The binder covers a mostly helical face of RNA polymerase subunit sigma-70, where exposed leucines lie among acidic side chains and a few arginines. It is a nanobody, numbered here sequentially along its chain, as is the target.

Target sequence: MTEKTKDFTKTKKYKSIRQDLLDQLERNGTCGEHYTDLVHDYMDLWVEKKLLSEDIRVRGVTVTYNNGGGQSGVKKNDSIQEKIRVSQQMLNILNALGIKPAQEADDDDEL

Starting nanobody: QVQLQESGGGSVQPGGSLTLSCAASGYDSNILAMGWFRQAPGKENEGVAAIGKILGTTTYADSVKGRFTISRDNAKDTVYLRMNSLKPEDTAIYYCASLRAPPLDESVAVYWGQGTQVTVSS

A model of the two together, with the target as the first chain:
């Protein structure tokens, strides 16, 4: 597999966000492996959000589809709605961690 | 690298049921969903169902909605396709795939299984 070979888990931004979340938990005195597990869940969603953004950039906001019944057409890229769902769950996790949402730093990760 | 192994195919009468399984091994951080595609003889490959890795969002082709259910067992890294009310037009080789995006489009499939035959006939 060579297309889209970027591994977002190896980026400087990934590591920085993960560490910032862990540091905030420590400063807030928020202890327990369930909080660390929530940070892992957040980071998994962050990677998924990046992948969805890449798909939207590559395939655009509309795509051709085949509905399995011999019909084809044009529809909104499903990655758009899934990205919204992912973003909402990321916000839910930040709230559960007691961390206020920050501006998303996604503009430089596409190097 | 991800390796996929399908199982559960076979022959059934119209109206019957089958459940397909797809066991995944290996890892690729660029994979966000798993899904099922099928190809009948002389026809194009078509998407059947997909399920998101983290949120579990499901997508179905219109031709199988209400009859097929996709599910995932994260502990076993296995995806299932429960097929009810099977029709002769469901006859195909069914392939499991790992997807870099959620739509039922083979252009986003990155890893493929070997396929399992499903035959629906009396």
């Amino acid at each position: 597999m060579t297309e889209k070979t970027k591994d977002f888990t190896k980026t400087k931004k990934y590591k920085s966000i993960r560490q910032d979340l862990l540091d905030q938990l420590e400063r807030n005195g928020t202890c327990g492996e369930h909080y660390t597990d929530l940070v892992h869940d957040y980071m998994d969603l962050w990677v998924e959000k990046k992948l969805l953004s890449e798909d939207i950039r590559v395939r655009g906001v509309t795509v051709t589809y085949n509905n399995g019944g011999g019909q084809s057409g044009v529809k909104k890229n499903d990655s758009i709605q899934e990205k919204i769902r992912v973003s909402q769950q990321m916000l839910n996790i930040l709230n559960a961690l007691g961390i206020k949402p920050a501006q998303e730093a996604d503009d430089d990760d596409e190097l | 690298q991800v390796q996929l192994q399908e199982s559960g195919g076979g022959s059934v009468q119209p109206g019957g049921s089958l459940t397909l399984s797809c066991a995944a091994s290996g890892y690729d951080s660029n994979i966000l969903a798993m899904g099922w595609f099928r190809q009948a003889p002389g026809k194009e490959n078509e998407g059947v169902a997909a399920i998101g890795k983290i949120l579990g969002t499901t997508t179905y082709a219109d031709s199988v909605k209400g009859r097929f259910t996709i599910s995932r067992d994260n502990a076993k890294d296995t995806v299932y396709l429960r097929m009810n009310s099977l029709k002769p037009e469901d006859t195909a080789i069914y392939y499991c795939a790992s997807l870099r995006a959620p739509p039922l489009d083979e252009s986003v499939a990155v890893y493929w299984g070997q396929g399992t035959q499903v035959t629906v006939s009396s």

At the outset, the binder's CDR1 and CDR2 loops lie along the target's helix from Asp44 to Leu52, with CDR2 reaching across to Glu82 through Gln89. CDR3 meets the target's Asp55, Arg59, Asp78 and Ser79. All structures and binding effects here are computed rather than measured, and may be mistaken. Each variant mutates the binder and is compared with the working design, the best one so far.

## Variant 1: P103T/V108D

In CDR3, Pro103 rests against the target's Asp78 and Val108 against its Arg59. With P103T/V108D, the binder's predicted hold on the target is far weaker. No reliable pose emerges, so there are no new contacts to read, and either mutation could be responsible.

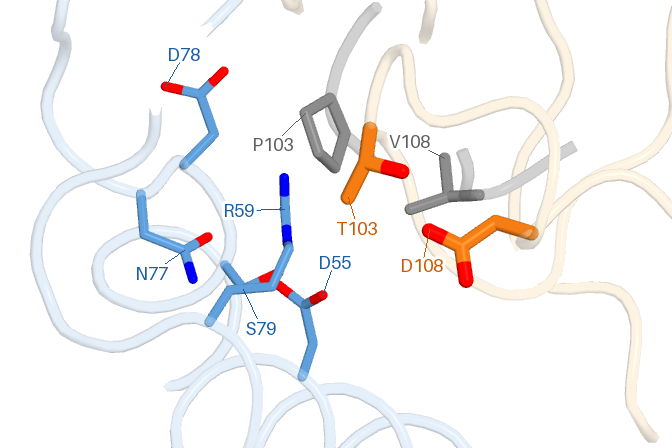
P103T/V108D near the target's Arg59 and Asp78, with old side chains in gray, new ones in orange and target residues in blue. In every panel, a dashed line is a polar contact in that particular model; only those that persist from model to model count as bonds in the text.

## Variant 2: L55N

Leu55 of CDR2 nestles among the target's Leu45, Arg85, Val86 and Gln89. Placed in the working design, L55N shifts predicted binding sharply for the worse. The complex has no dependable pose. Asparagine is similar in size but polar, and probably suits this largely greasy patch poorly.

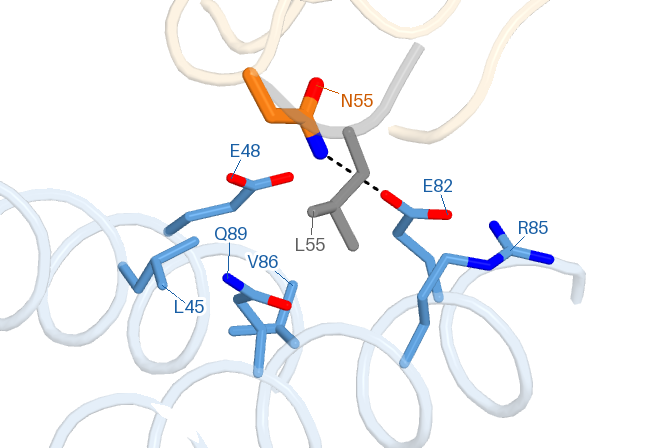
L55N among the target's Leu45, Arg85, Val86 and Gln89.

## Variant 3: S29R/S107A

Ser29 of CDR1 hydrogen-bonds to the target's Asp7, while Ser107 of CDR3 grazes its Arg59. With S29R/S107A, expected binding goes down. Arg29 forms a salt bridge with Asp7, Ala107 makes no lasting contact, and the binder's Thr57 now touches the target's Arg85. These contacts do not explain the loss, but they show that a new salt bridge is no guarantee of improvement.

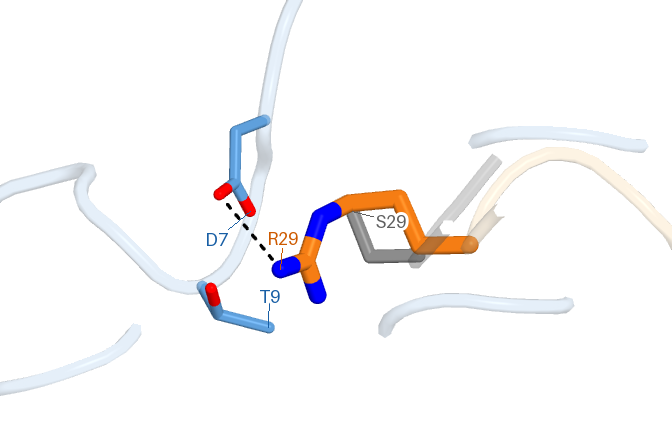
S29R beside the target's Asp7 and Thr9.

## Variant 4: A101L/P102L

In CDR3, Ala101 lies against the target's Asp55, and Pro102 against its Leu52, Asp78 and Ser79. Modelled with the target, A101L/P102L seems a much weaker binder. Its placement is uncertain. Two leucines may be too bulky here, or the loop may miss the proline's rigidity.

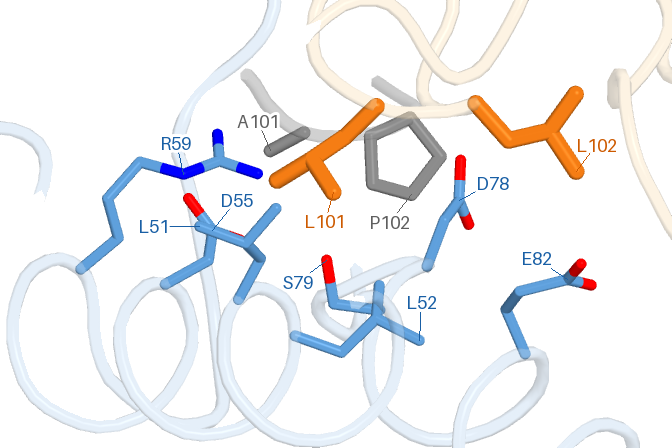
A101L/P102L near the target's Leu52, Asp55, Asp78 and Ser79.

## Variant 5: L55Y/A101K

This pair replaces Leu55, in the patch around the target's Leu45 and Val86, and Ala101, beside its Asp55. The predicted outcome is a large loss of affinity. No trustworthy pose appears. Lysine could in principle pair with the aspartate, but both new side chains are larger, and either may crowd the interface.

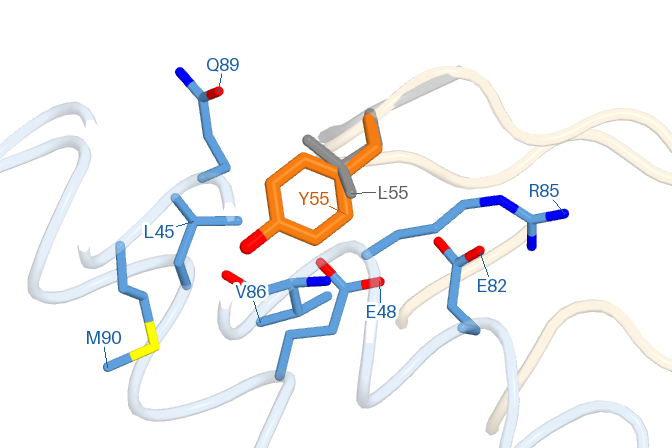
L55Y laid onto the working design's pose, near the target's Leu45, Arg85, Val86 and Gln89.

## Variant 6: V108D

Now Val108, which leans on the target's Arg59, changes alone. In the V108D variant, the modelled hold on the target is far weaker. The pose is again unresolved, so this mutation could by itself account for variant 1. Although aspartate complements arginine in charge, valine may be needed to cover its hydrocarbon stem or support the loop.

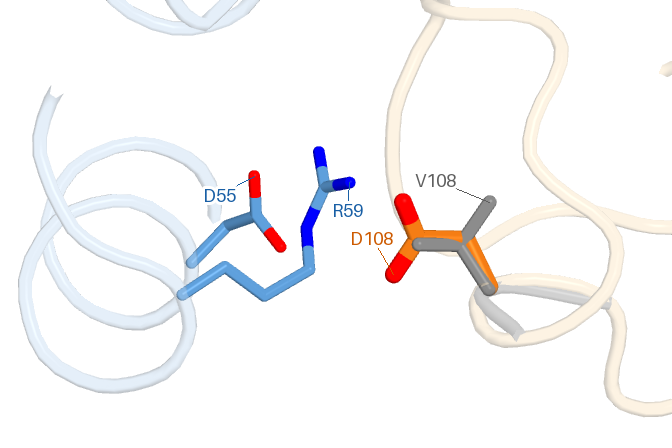
V108D laid onto the working design's pose, near the target's Asp55 and Arg59.

## Variant 7: G52V/I54L

In CDR2, Gly52 has no stable contact with the target, whereas Ile54 lies across its Asp44, Leu45 and Glu48. Adding G52V/I54L shifts predicted binding favorably, and this becomes the working design. Val52 reaches the target's Glu82, Leu54 keeps the isoleucine's partners, and the binder's Asn30 picks up the target's Thr5. Fuller packing is a plausible reason, though neither mutation can take sole credit.

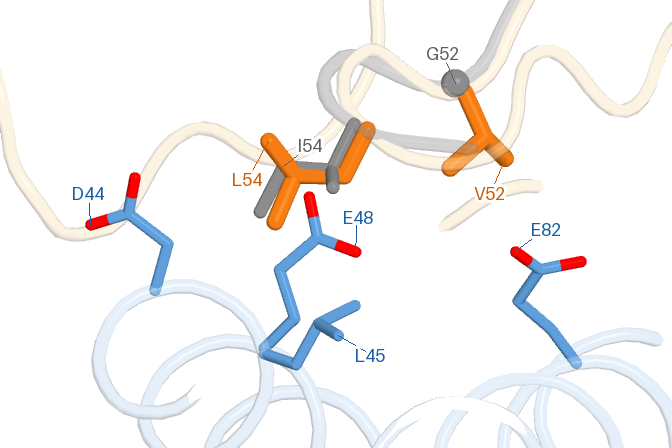
G52V/I54L with the target's Asp44, Leu45, Glu48 and Glu82.

## Variant 8: D105E/S107E

Asp105 of CDR3 forms a salt bridge with the target's Arg59, which Ser107 only brushes. With D105E/S107E, computed binding goes up, and both mutations are carried forward. Glu105 bridges to the target's Arg59 and Lys75, though it also approaches the like-charged Asp78. Glu107 lies along Arg59 and pairs with its charge, and the backbone of the binder's Pro102 gains a hydrogen bond to that arginine. Glutamate's reach probably lets the pair engage these basic residues more fully.

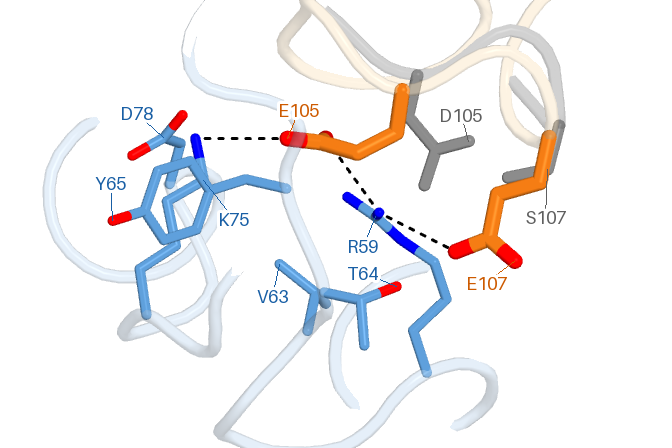
D105E/S107E near the target's Arg59, Lys75 and Asp78.

## Variant 9: L32I

Leu32 of CDR1 sits on the target's Glu48, Leu51 and Leu52. In the model, L32I seems about as good a binder, and the working design keeps leucine. Isoleucine touches the same residues, suggesting that nonpolar bulk matters more here than where the side chain branches.

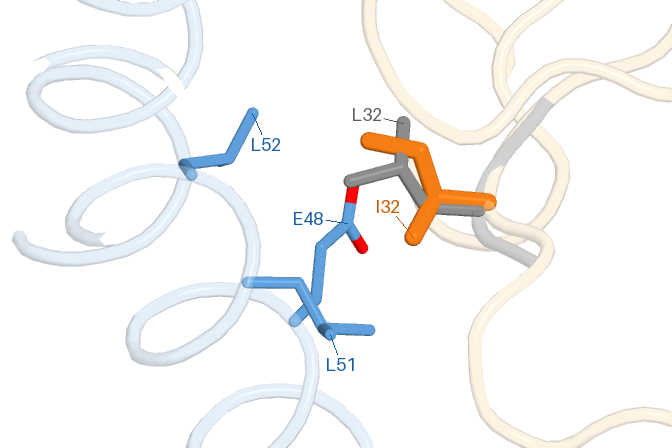
L32I against the target's Glu48, Leu51 and Leu52.

## Variant 10: P102Q

Pro102 now contacts the target's Leu52, Asp78, Ser79 and Glu82, with its backbone bonded to Arg59. For P102Q, the prediction is a steep loss of affinity. Gln102 gives up Leu52 and trades the backbone bond to Arg59 for one to Ser79. Elsewhere, the binder's Leu54 gains a backbone bond to the target's Glu48, and its Arg100 moves away from Arg59. Neither appears to make up for proline's rigidity and nonpolar contact.

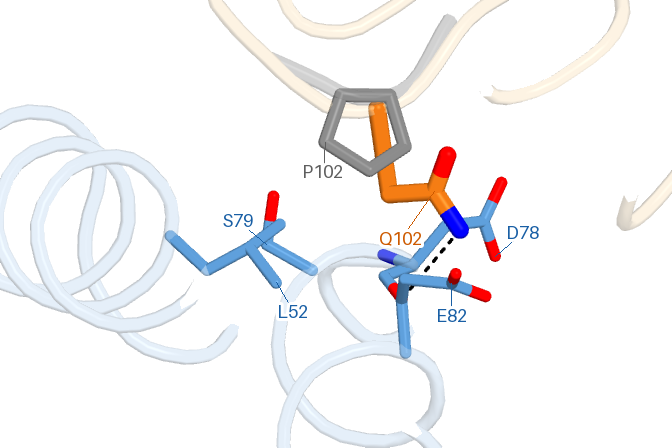
P102Q among the target's Leu52, Asp78, Ser79 and Glu82.

## Variant 11: Y27F

Tyr27 of CDR1 makes only glancing contact with the target's Thr9. With Y27F, the binder's expected hold is essentially unchanged, and the mutation is set aside. Phe27 has no persistent target contact, so the tyrosine hydroxyl probably contributes little.

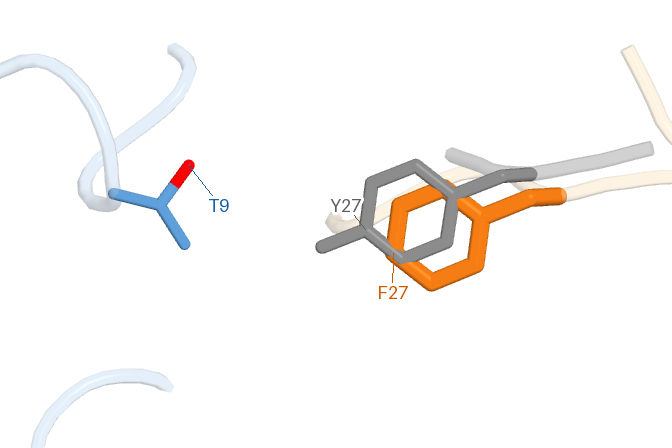
Y27F near the target's Thr9.

## Variant 12: P102Y

Here an aromatic ring replaces Pro102, which fits among the target's Leu52, Asp78, Ser79 and Glu82. In the working design, P102Y shifts modelled binding unfavorably. Tyr102 keeps Asp78 and the backbone bond to Arg59 but loses the other contacts, even as like-charge encounters ease for the binder's Arg100 and Glu105. Both glutamine and tyrosine let go of the target's Leu52, suggesting that the compact proline ring fits this spot especially well.

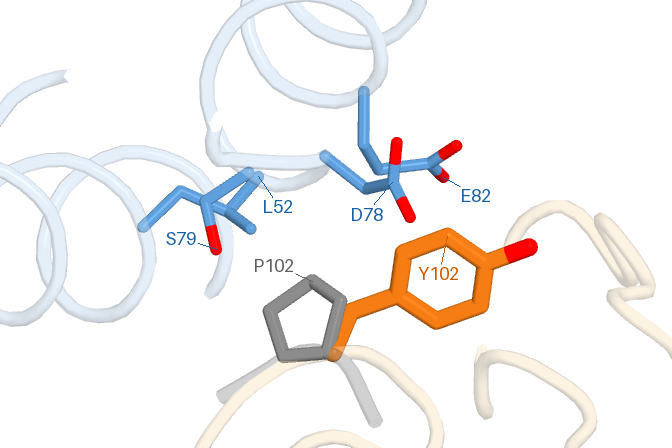
P102Y with the target's Leu52, Asp78, Ser79 and Glu82.

## Variant 13: L54R/V108K

The binder's Leu54 covers the target's Asp44, Leu45 and Glu48, and its Val108 touches Arg59. With L54R/V108K, predicted binding falls a long way. The model settles on no clear pose. Lys108 would put a positive charge beside Arg59, and Arg54 might pack poorly despite its acidic neighbors, but their effects cannot be separated.

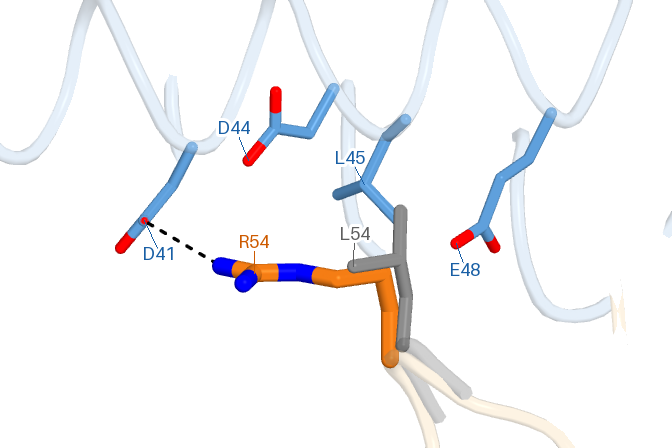
L54R near the target's Asp41, Asp44, Leu45 and Glu48.

## Variant 14: L54P

This time Leu54 changes alone, over the target's Asp44, Leu45 and Glu48. Modelled in the complex, L54P appears to be a weaker binder. Pro54 retains only Glu48, and the binder's Pro102 loses touch with the target's Glu82. Proline probably lacks the reach of leucine or isoleucine, and may also distort CDR2.

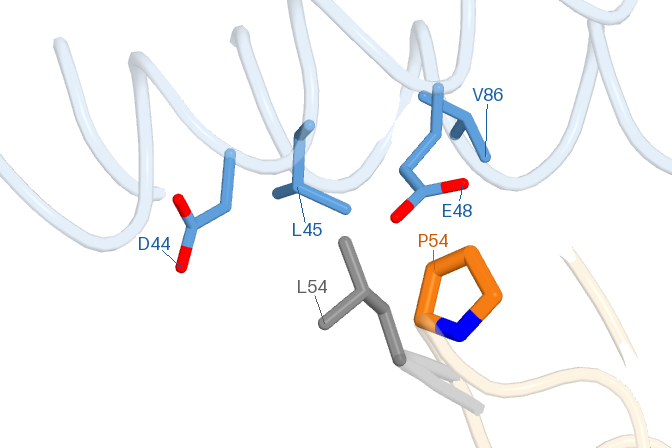
L54P beside the target's Asp44, Leu45 and Glu48.

## Variant 15: T57S/A101G

Thr57 of CDR2 hydrogen-bonds to the target's Glu82, and Ala101 rests on its Asp55. The computed outcome of T57S/A101G is a large drop in affinity. Ser57 preserves the hydrogen bond, but Gly101 loses its contact. The binder's Arg100 no longer pairs with Asp55, its Pro102 loses the backbone bond to the target's Arg59, and its Pro103 moves onto that arginine. This rearrangement hints that glycine unsettles CDR3, although the serine may contribute too.

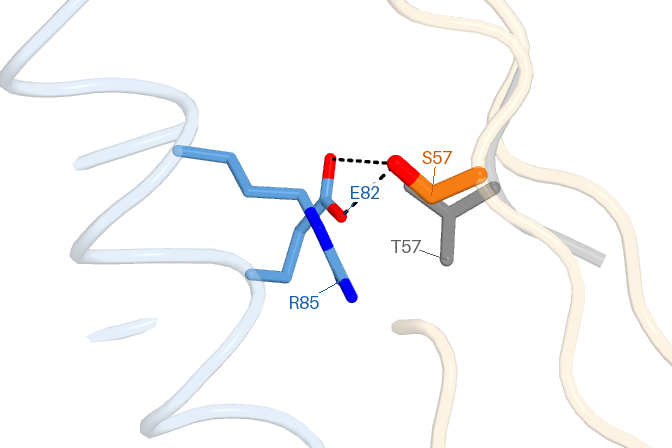
T57S near the target's Glu82 and Arg85.

## Variant 16: T57M

Methionine replaces Thr57, the binder's hydrogen-bond donor to the target's Glu82. In the T57M variant, the predicted hold is much weaker. Met57 lies against the target's Glu82 and Arg85 without making that bond. The likely cost is covering a carboxylate while taking away its polar partner.

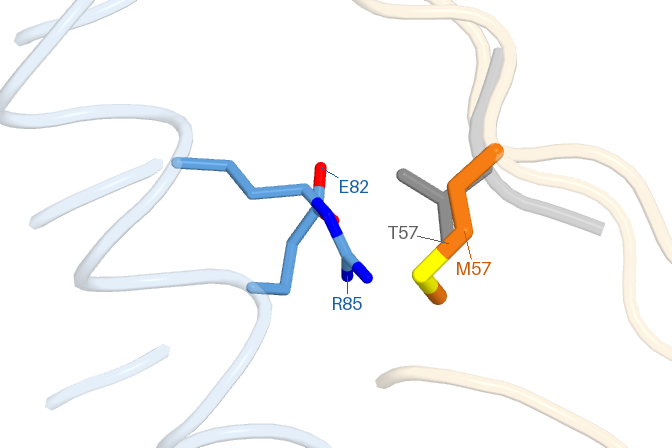
T57M against the target's Glu82 and Arg85.

## Variant 17: P103G

Pro103 of CDR3 sits against the target's Asp78. Introducing P103G moves expected binding in a favorable direction, and the working design takes it up. Gly103 scarcely touches Asp78, and the binder's Pro102 loses its backbone bond to the target's Arg59, while Glu105 gains contact with the target's Val63. The contacts alone do not clearly explain the gain; a more flexible backbone may let the loop settle better.

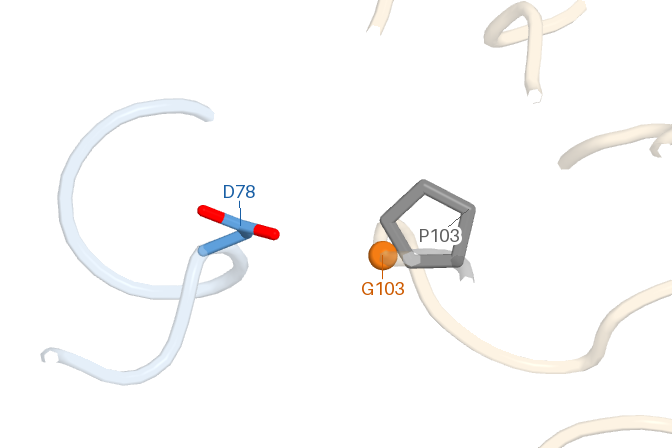
P103G beside the target's Asp78.

## Variant 18: T59I

The binder's Thr59, in CDR2, just skims the target's Asp78. With T59I, predicted binding stays about where it was, so threonine remains. Ile59 makes fuller contact with Asp78, but a hydrocarbon probably gains little against a charged side chain.

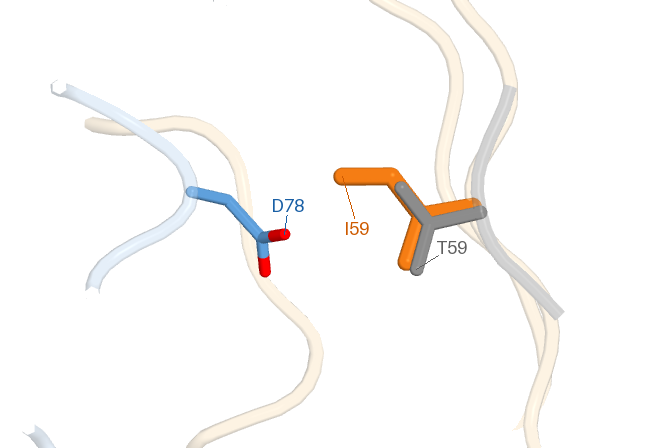
T59I near the target's Asp78.

## Variant 19: V52I/L55F

The binder's Val52 touches the target's Glu82, and its Leu55 sits among Leu45, Arg85, Val86 and Gln89. As modelled, V52I/L55F seems a weaker binder and is not kept. Both new residues keep the same partners, and the binder's Pro102 regains its backbone bond to the target's Arg59. The contacts leave the loss unexplained, though either larger side chain may strain a snug fit.

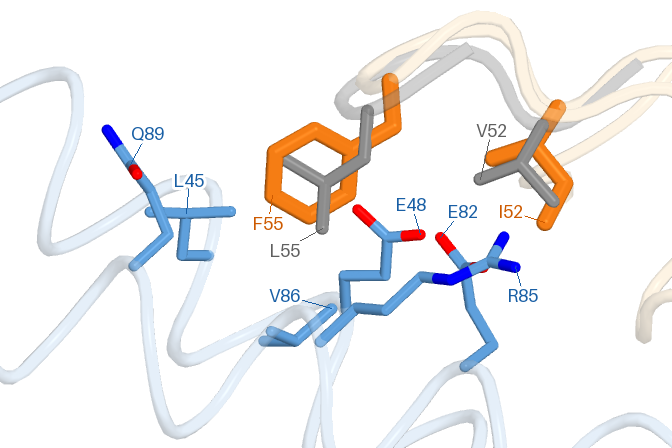
V52I/L55F with the target's Leu45, Glu82, Arg85, Val86 and Gln89.

## The final design

The best design overall is variant 17, which carries G52V/I54L/P103G/D105E/S107E. It is predicted to bind far better than the starting nanobody, with a confidently modelled interface.

Final sequence: QVQLQESGGGSVQPGGSLTLSCAASGYDSNILAMGWFRQAPGKENEGVAAIVKLLGTTTYADSVKGRFTISRDNAKDTVYLRMNSLKPEDTAIYYCASLRAPGLEEEVAVYWGQGTQVTVSS

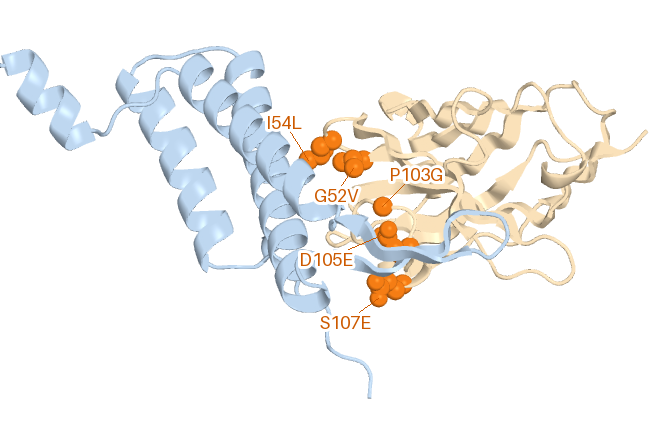
The whole final complex, with the target in pale blue, the binder in pale orange and side chains that differ from the start as orange spheres.

## What the target wants

Along the target's helices, the predictions favor medium-sized aliphatic side chains: leucine or isoleucine at binder position 32 over the target's Leu51 and Leu52, Leu54 across its Leu45, and Leu55 in the patch by its Val86. Beside the target's Glu82, they favor a hydroxyl at binder position 57, along with Val52, which arrived together with Leu54.

In CDR3, they favor keeping Ala101 and Pro102 close against the target, followed by a flexible Gly103. The binder's Arg100 pairs with the target's Asp55, though it was never varied. Glutamates at 105 and 107, tested as a pair, suit the target's Arg59 and Lys75, while binder position 108 is best left as valine. Peripheral positions 27 and 59 appear indifferent to the changes tried.

The predictions argue against replacing Pro102, shortening Leu54, making Leu55 polar, or swapping Thr57 for a nonpolar residue. Changes at 55 and 101 that add bulk also fare poorly, though only tested alongside other mutations. Finally, they caution against adding a charge merely because its opposite is nearby: on this surface, charge pairing appears to help only when the packing around it survives.